Interviewer: A methionine on one of the target's helices sits among several binder side chains. The target is pyridoxine 5'-phosphate synthase from Bacteroidota, possibly just one domain, and its partner is a 71-residue minibinder.

Target: MTLVPDAPDALTSNAGWDCIKHASFLTEVLNTFRSKGIRTSLFIETDNKQIEQAAKLGTDRVELYTGPYAERYPKEPATAIKPYIQAAETARKNGLSVNAGHDLNLHNLPLFYRSIPFTEEVSIGHALMVDALLMGLENSIKSYKNCLK

Starting binder: RELSPEELRRLAERIRTVVRELYEYAKASGDPRAARLLRELRRRIRRARNPEEVIRIFAEFADALELRFRR

How do they meet?

Designer: Every structure and binding effect here is predicted by computation, not measured in a laboratory. That methionine, M129, forms a hydrophobic patch with target A132, L133 and L137, covered by the binder's first and third helices. The binder's terminal strand pairs with the target's backbone at V122 and I124. Each variant edits the parent, meaning the best binder so far.

Interviewer: Do V18W, R70N and R71M hurt binding?

Designer: Yes, severely, in the prediction. Binder V18 rests against target A132 and L133, while the two terminal arginines reach target Y113, E120 and E121. The variant has no reliable placement. Tryptophan may crowd the patch, but the lost arginines could also matter.

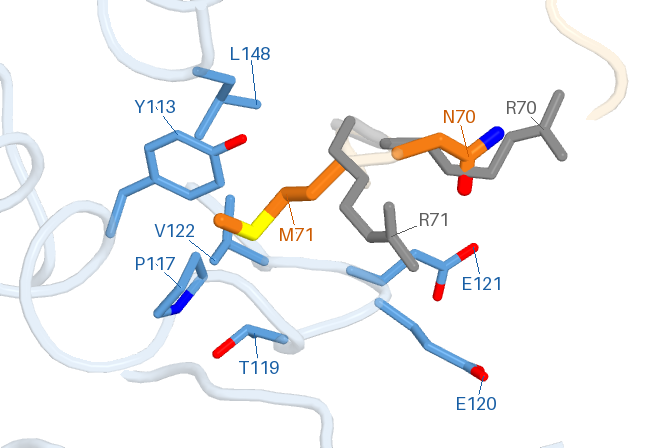
R71M and R70N near target Y113, E120 and E121, with old side chains gray, new ones orange and target residues blue. Only one of the repeated predictions is pictured each time, with dashes for its possible hydrogen bonds; a bond that most other predictions lack is treated as absent in the text.

Interviewer: Does the I15F, F69R, R70K variant bind more tightly than the parent?

Designer: No, it is predicted to bind far less tightly. Binder I15 touches target L133, R70 touches E121, and F69 nestles among target I124, L128, I141 and Y144. No convincing complex emerges. Putting a charge in that hydrophobic pocket is a plausible cause.

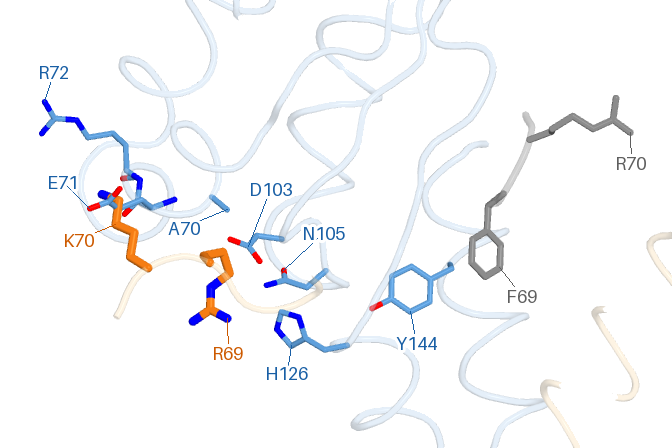
F69R and R70K, with the variant overlaid on the parent's pose, near target E71, D103 and H126.

Interviewer: Could L65I, E66P and L67I boost binding?

Designer: No, predicted binding stays level. The isoleucines preserve the loop's contact with target M129 and the strand's with I124 and L128. Proline removes a negative charge near target E63 but only grazes S123, so gains and losses may cancel.

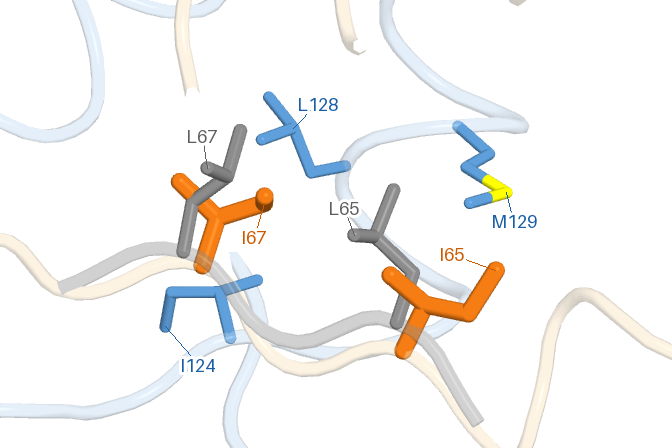
L67I and L65I beside target I124, L128 and M129.

Interviewer: Does the R14M, D63L, F69E variant bind less well?

Designer: Yes, far less well in the model. Binder R14 hydrogen-bonds to the backbone of target L133, whereas D63 is peripheral. The variant cannot be placed with confidence, perhaps because burying glutamate in place of F69 is costly.

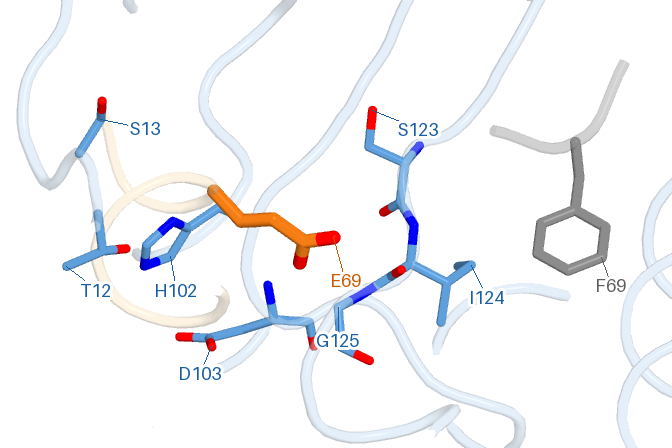
F69E, with the variant overlaid on the parent's pose, near target H102, S123 and I124.

Interviewer: Is binding preserved with D63L alone?

Designer: No, predicted binding is reduced. This third-helix aspartate only brushes target L11, T12 and H126. Leucine settles against T12, so the contacts don't explain the loss.

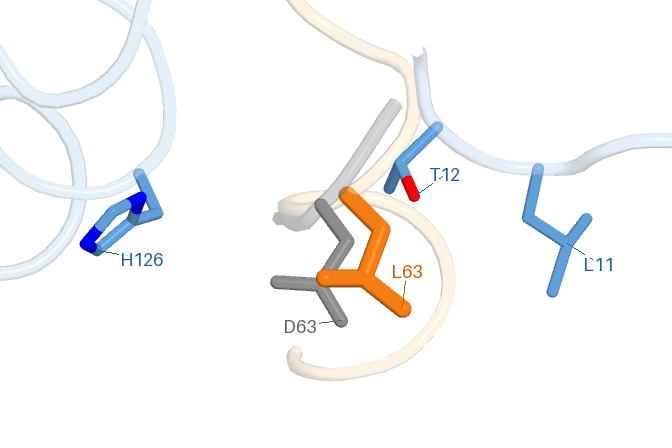
D63L beside target L11, T12 and H126.

Interviewer: Which way does affinity move with E21Q, E66P and L67I?

Designer: Downward, as computed. Glutamine on the first helix still meets target L137, and isoleucine keeps the strand paired. Proline loosens the contact with target S123, but it also does so in the earlier neutral variant, leaving the cause unclear.

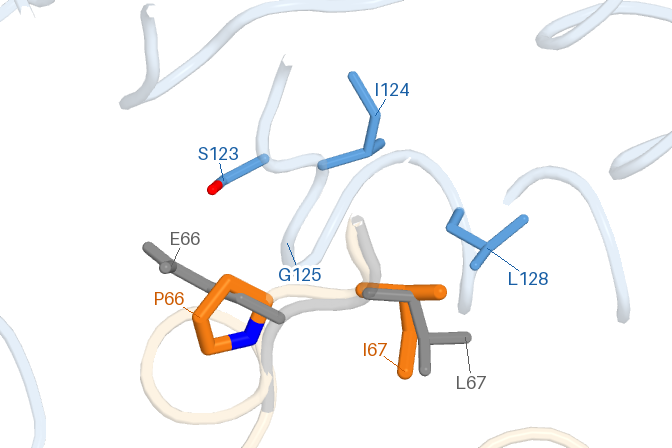
L67I and E66P beside target S123, I124, G125 and L128.

Interviewer: Do Y25E, E66L and F69Y hurt binding?

Designer: Yes, the predicted loss is large. In the parent, Y25 and F69 both lean on target I141, and E66 on S123. The variant has no dependable pose, and disturbing either aromatic contact could be responsible.

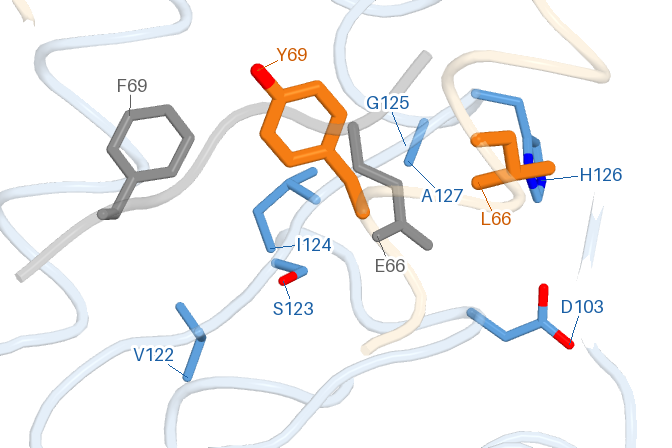
F69Y and E66L, with the variant overlaid on the parent's pose, near target V122, S123 and I124.

Interviewer: With R14K instead of Y25E, do E66L and F69Y give tighter binding than the parent?

Designer: No, modelled binding is again far weaker, with no trustworthy pose even though binder Y25 remains. The target pocket may not tolerate the added hydroxyl of Y69, but both variants also share E66L.

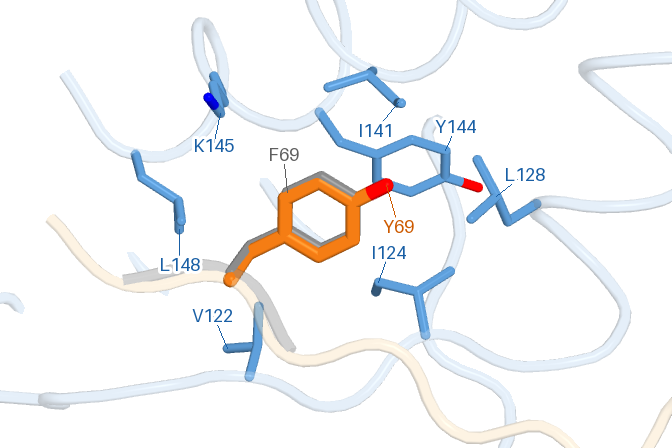
F69Y among target I124, L128, I141 and Y144.

Interviewer: Could F58Y boost binding?

Designer: Yes, predicted binding rises greatly, and this becomes the parent. The third-helix ring still lies against target M129 and L133, and its new hydroxyl hydrogen-bonds to the M129 backbone. Binder A62 also gains a backbone hydrogen bond with target H126, though F69 loses contact with L128. The hydroxyl probably anchors the helix by finding a polar partner without sacrificing the ring's packing.

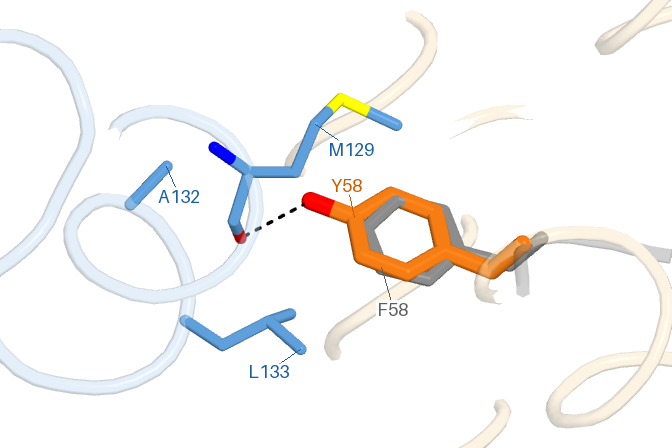
F58Y beside target M129, A132 and L133.

Interviewer: Does the E13A variant bind less well than this new parent?

Designer: No, it is expected to bind just as well. Neither side chain at this first-helix position makes lasting contact with the target.

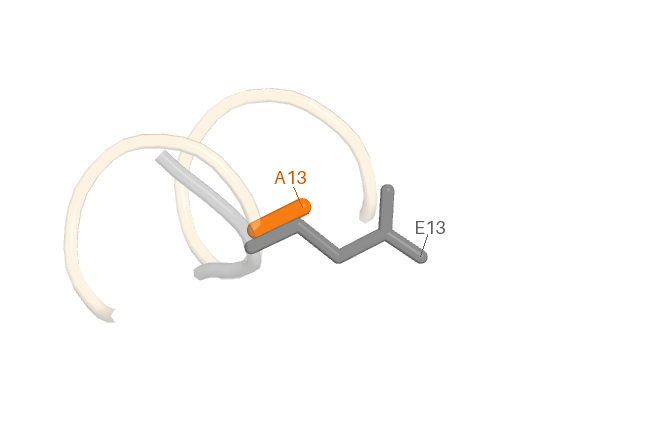
E13A, with no target residue close enough to draw.

Interviewer: Is binding preserved with I15Y, L22M and R70S?

Designer: No, computed binding is reduced. Tyrosine still meets target L133, and methionine adds target L128 and M129 to its L137 contact. Serine, however, trades a salt bridge with target E121 for a hydrogen bond, while binder R14 and F69 lose packing against L133 and K145 respectively. Those losses may outweigh methionine's longer reach.

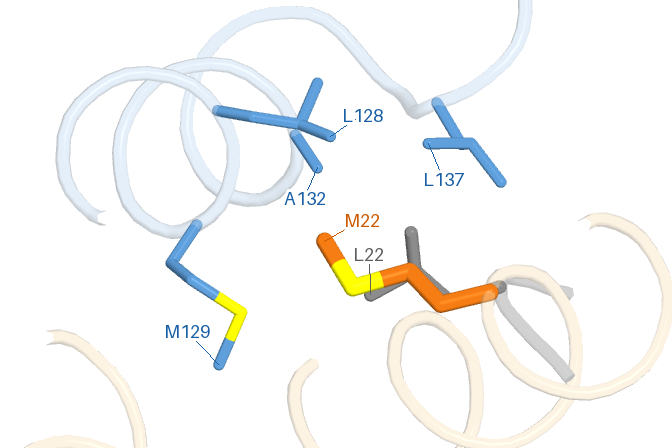
L22M among target L128, M129, A132 and L137.

Interviewer: Which way does affinity move with E21Q alone?

Designer: Predicted affinity stays put. Either side chain only skims target L137. Elsewhere, binder F69 regains target L128 while A62 loses its bond to H126.

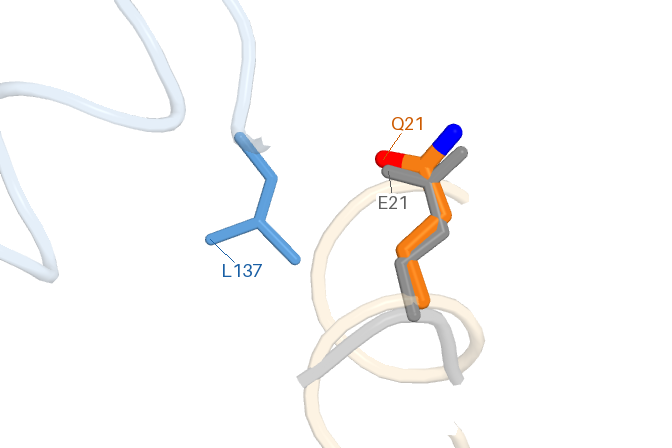
E21Q beside target L137.

Interviewer: Do E21L, D63N and E66I hurt binding?

Designer: Yes, they are predicted to. Binder positions 21 and 63 remain marginal, and isoleucine keeps the contact with target S123 while removing a like charge near target E63. Nothing there accounts for the decline.

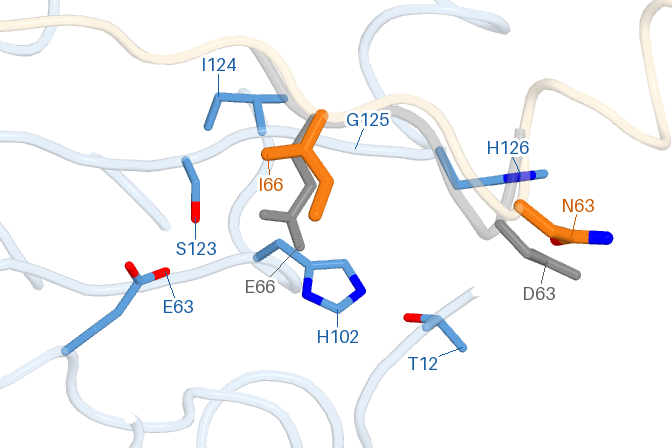
E66I and D63N near target T12, E63, S123 and H126.

Interviewer: Does the V19A, R56A, L67I variant bind more tightly?

Designer: Yes, more tightly in the model, and all three edits join the parent. Neither helical position, 19 or 56, steadily touches the target before or after. I67 keeps the backbone bond to target I124 and the packing against L128, which binder F69 now reaches again. Isoleucine's branching may favor the strand, but no variant isolates it.

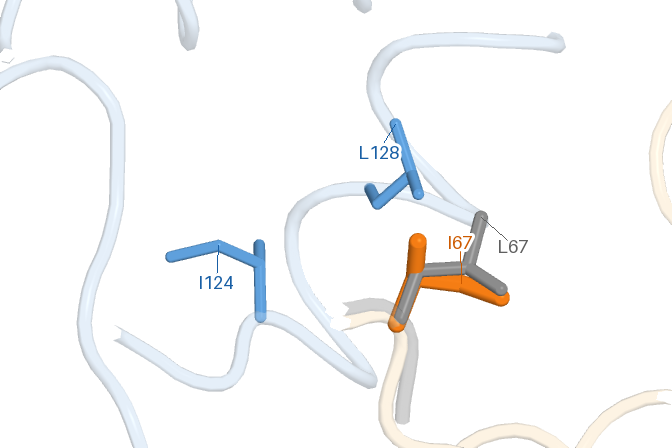
L67I beside target I124 and L128.

Interviewer: Could E21Q boost binding on this parent?

Designer: No, binding is expected to stay level. Acid and amide alike hardly reach target L137, so the charge seems unimportant.

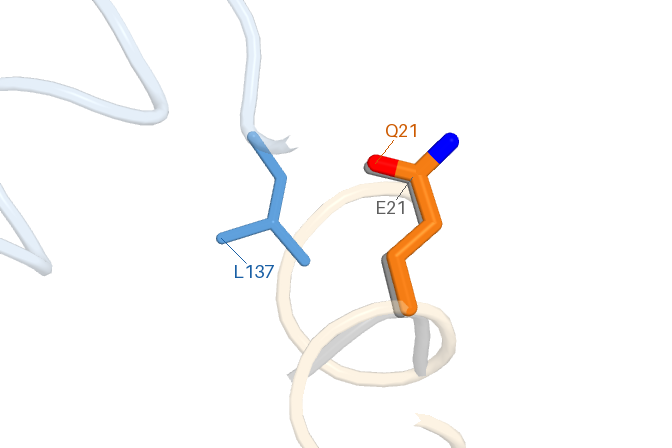
E21Q next to target L137.

Interviewer: Does the E21Q, D63Q, E66D variant bind less well?

Designer: No, about as well, by prediction. Binder Q21 now rests on target L137, Q63 merely brushes L11, and the shorter D66 hydrogen-bonds to S123 where glutamate packs against it. These contacts bring no clear gain.

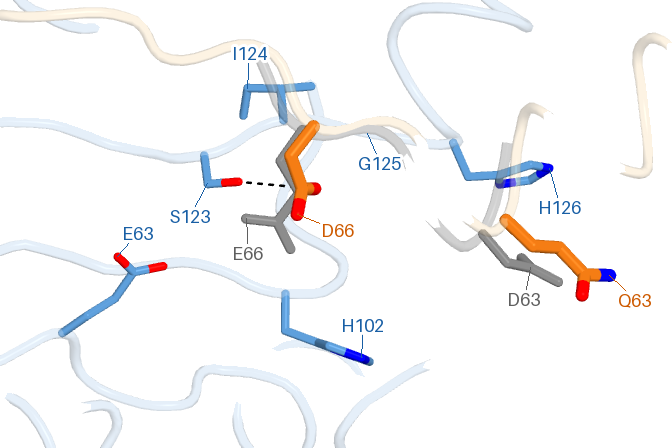
E66D and D63Q near target E63, S123 and H126.

Interviewer: Is binding preserved with E60R, E66D and R71Q?

Designer: Yes, modelled binding is essentially preserved. Binder position 60, on the third helix, stays out of steady contact, and D66 again bonds to target S123. Q71 hydrogen-bonds to target Y113, replacing arginine's packing there and its backbone bond with E120, possibly an even exchange.

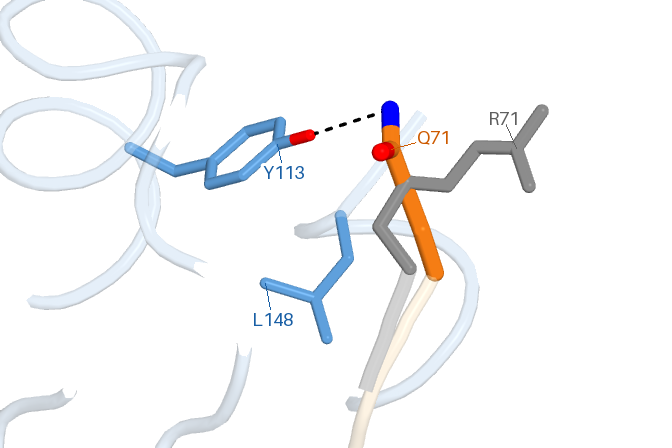
R71Q beside target Y113 and L148.

Interviewer: Which way does affinity move with R70H?

Designer: Essentially nowhere, as computed. Histidine still lies against target E121, with a hydrogen bond replacing the salt bridge, so that ion pair appears dispensable.

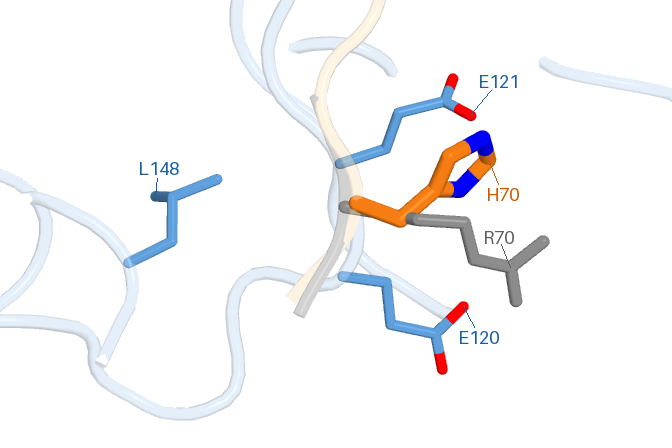
R70H near target E120, E121 and L148.

Interviewer: Which design comes out best?

Designer: The one carrying V19A, R56A, F58Y and L67I. It is predicted to bind far better than the start, with a confidently modelled interface.

Final binder: RELSPEELRRLAERIRTVARELYEYAKASGDPRAARLLRELRRRIRRARNPEEVIAIYAEFADALEIRFRR

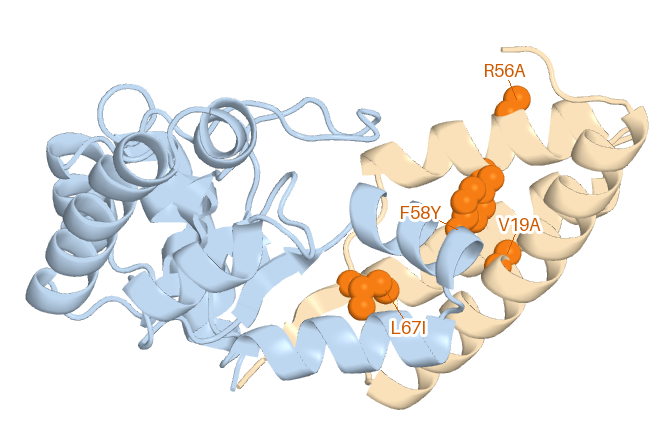
The final complex, with the target pale blue, the binder pale orange and side chains changed from the start as orange spheres.

Interviewer: What does this target want from a binder?

Designer: The predictions favor hydrophobic cover for target M129, L133, L137 and I141, supplied by binder I15, V18, L22, Y25 and L65. Their clearest preference is tyrosine at binder position 58, which both packs and bonds to the target backbone. They also favor a paired strand, with isoleucine or leucine at 67 and phenylalanine at 69. Between these, binder R68 forms salt bridges with target E63 and E121, though no variant tests it.

Binder positions 13, 21, 70 and 71 tolerate some substitution. The predictions argue against leucine at binder position 63 and against replacing F69: every variant that does so fares far worse, although always alongside other edits.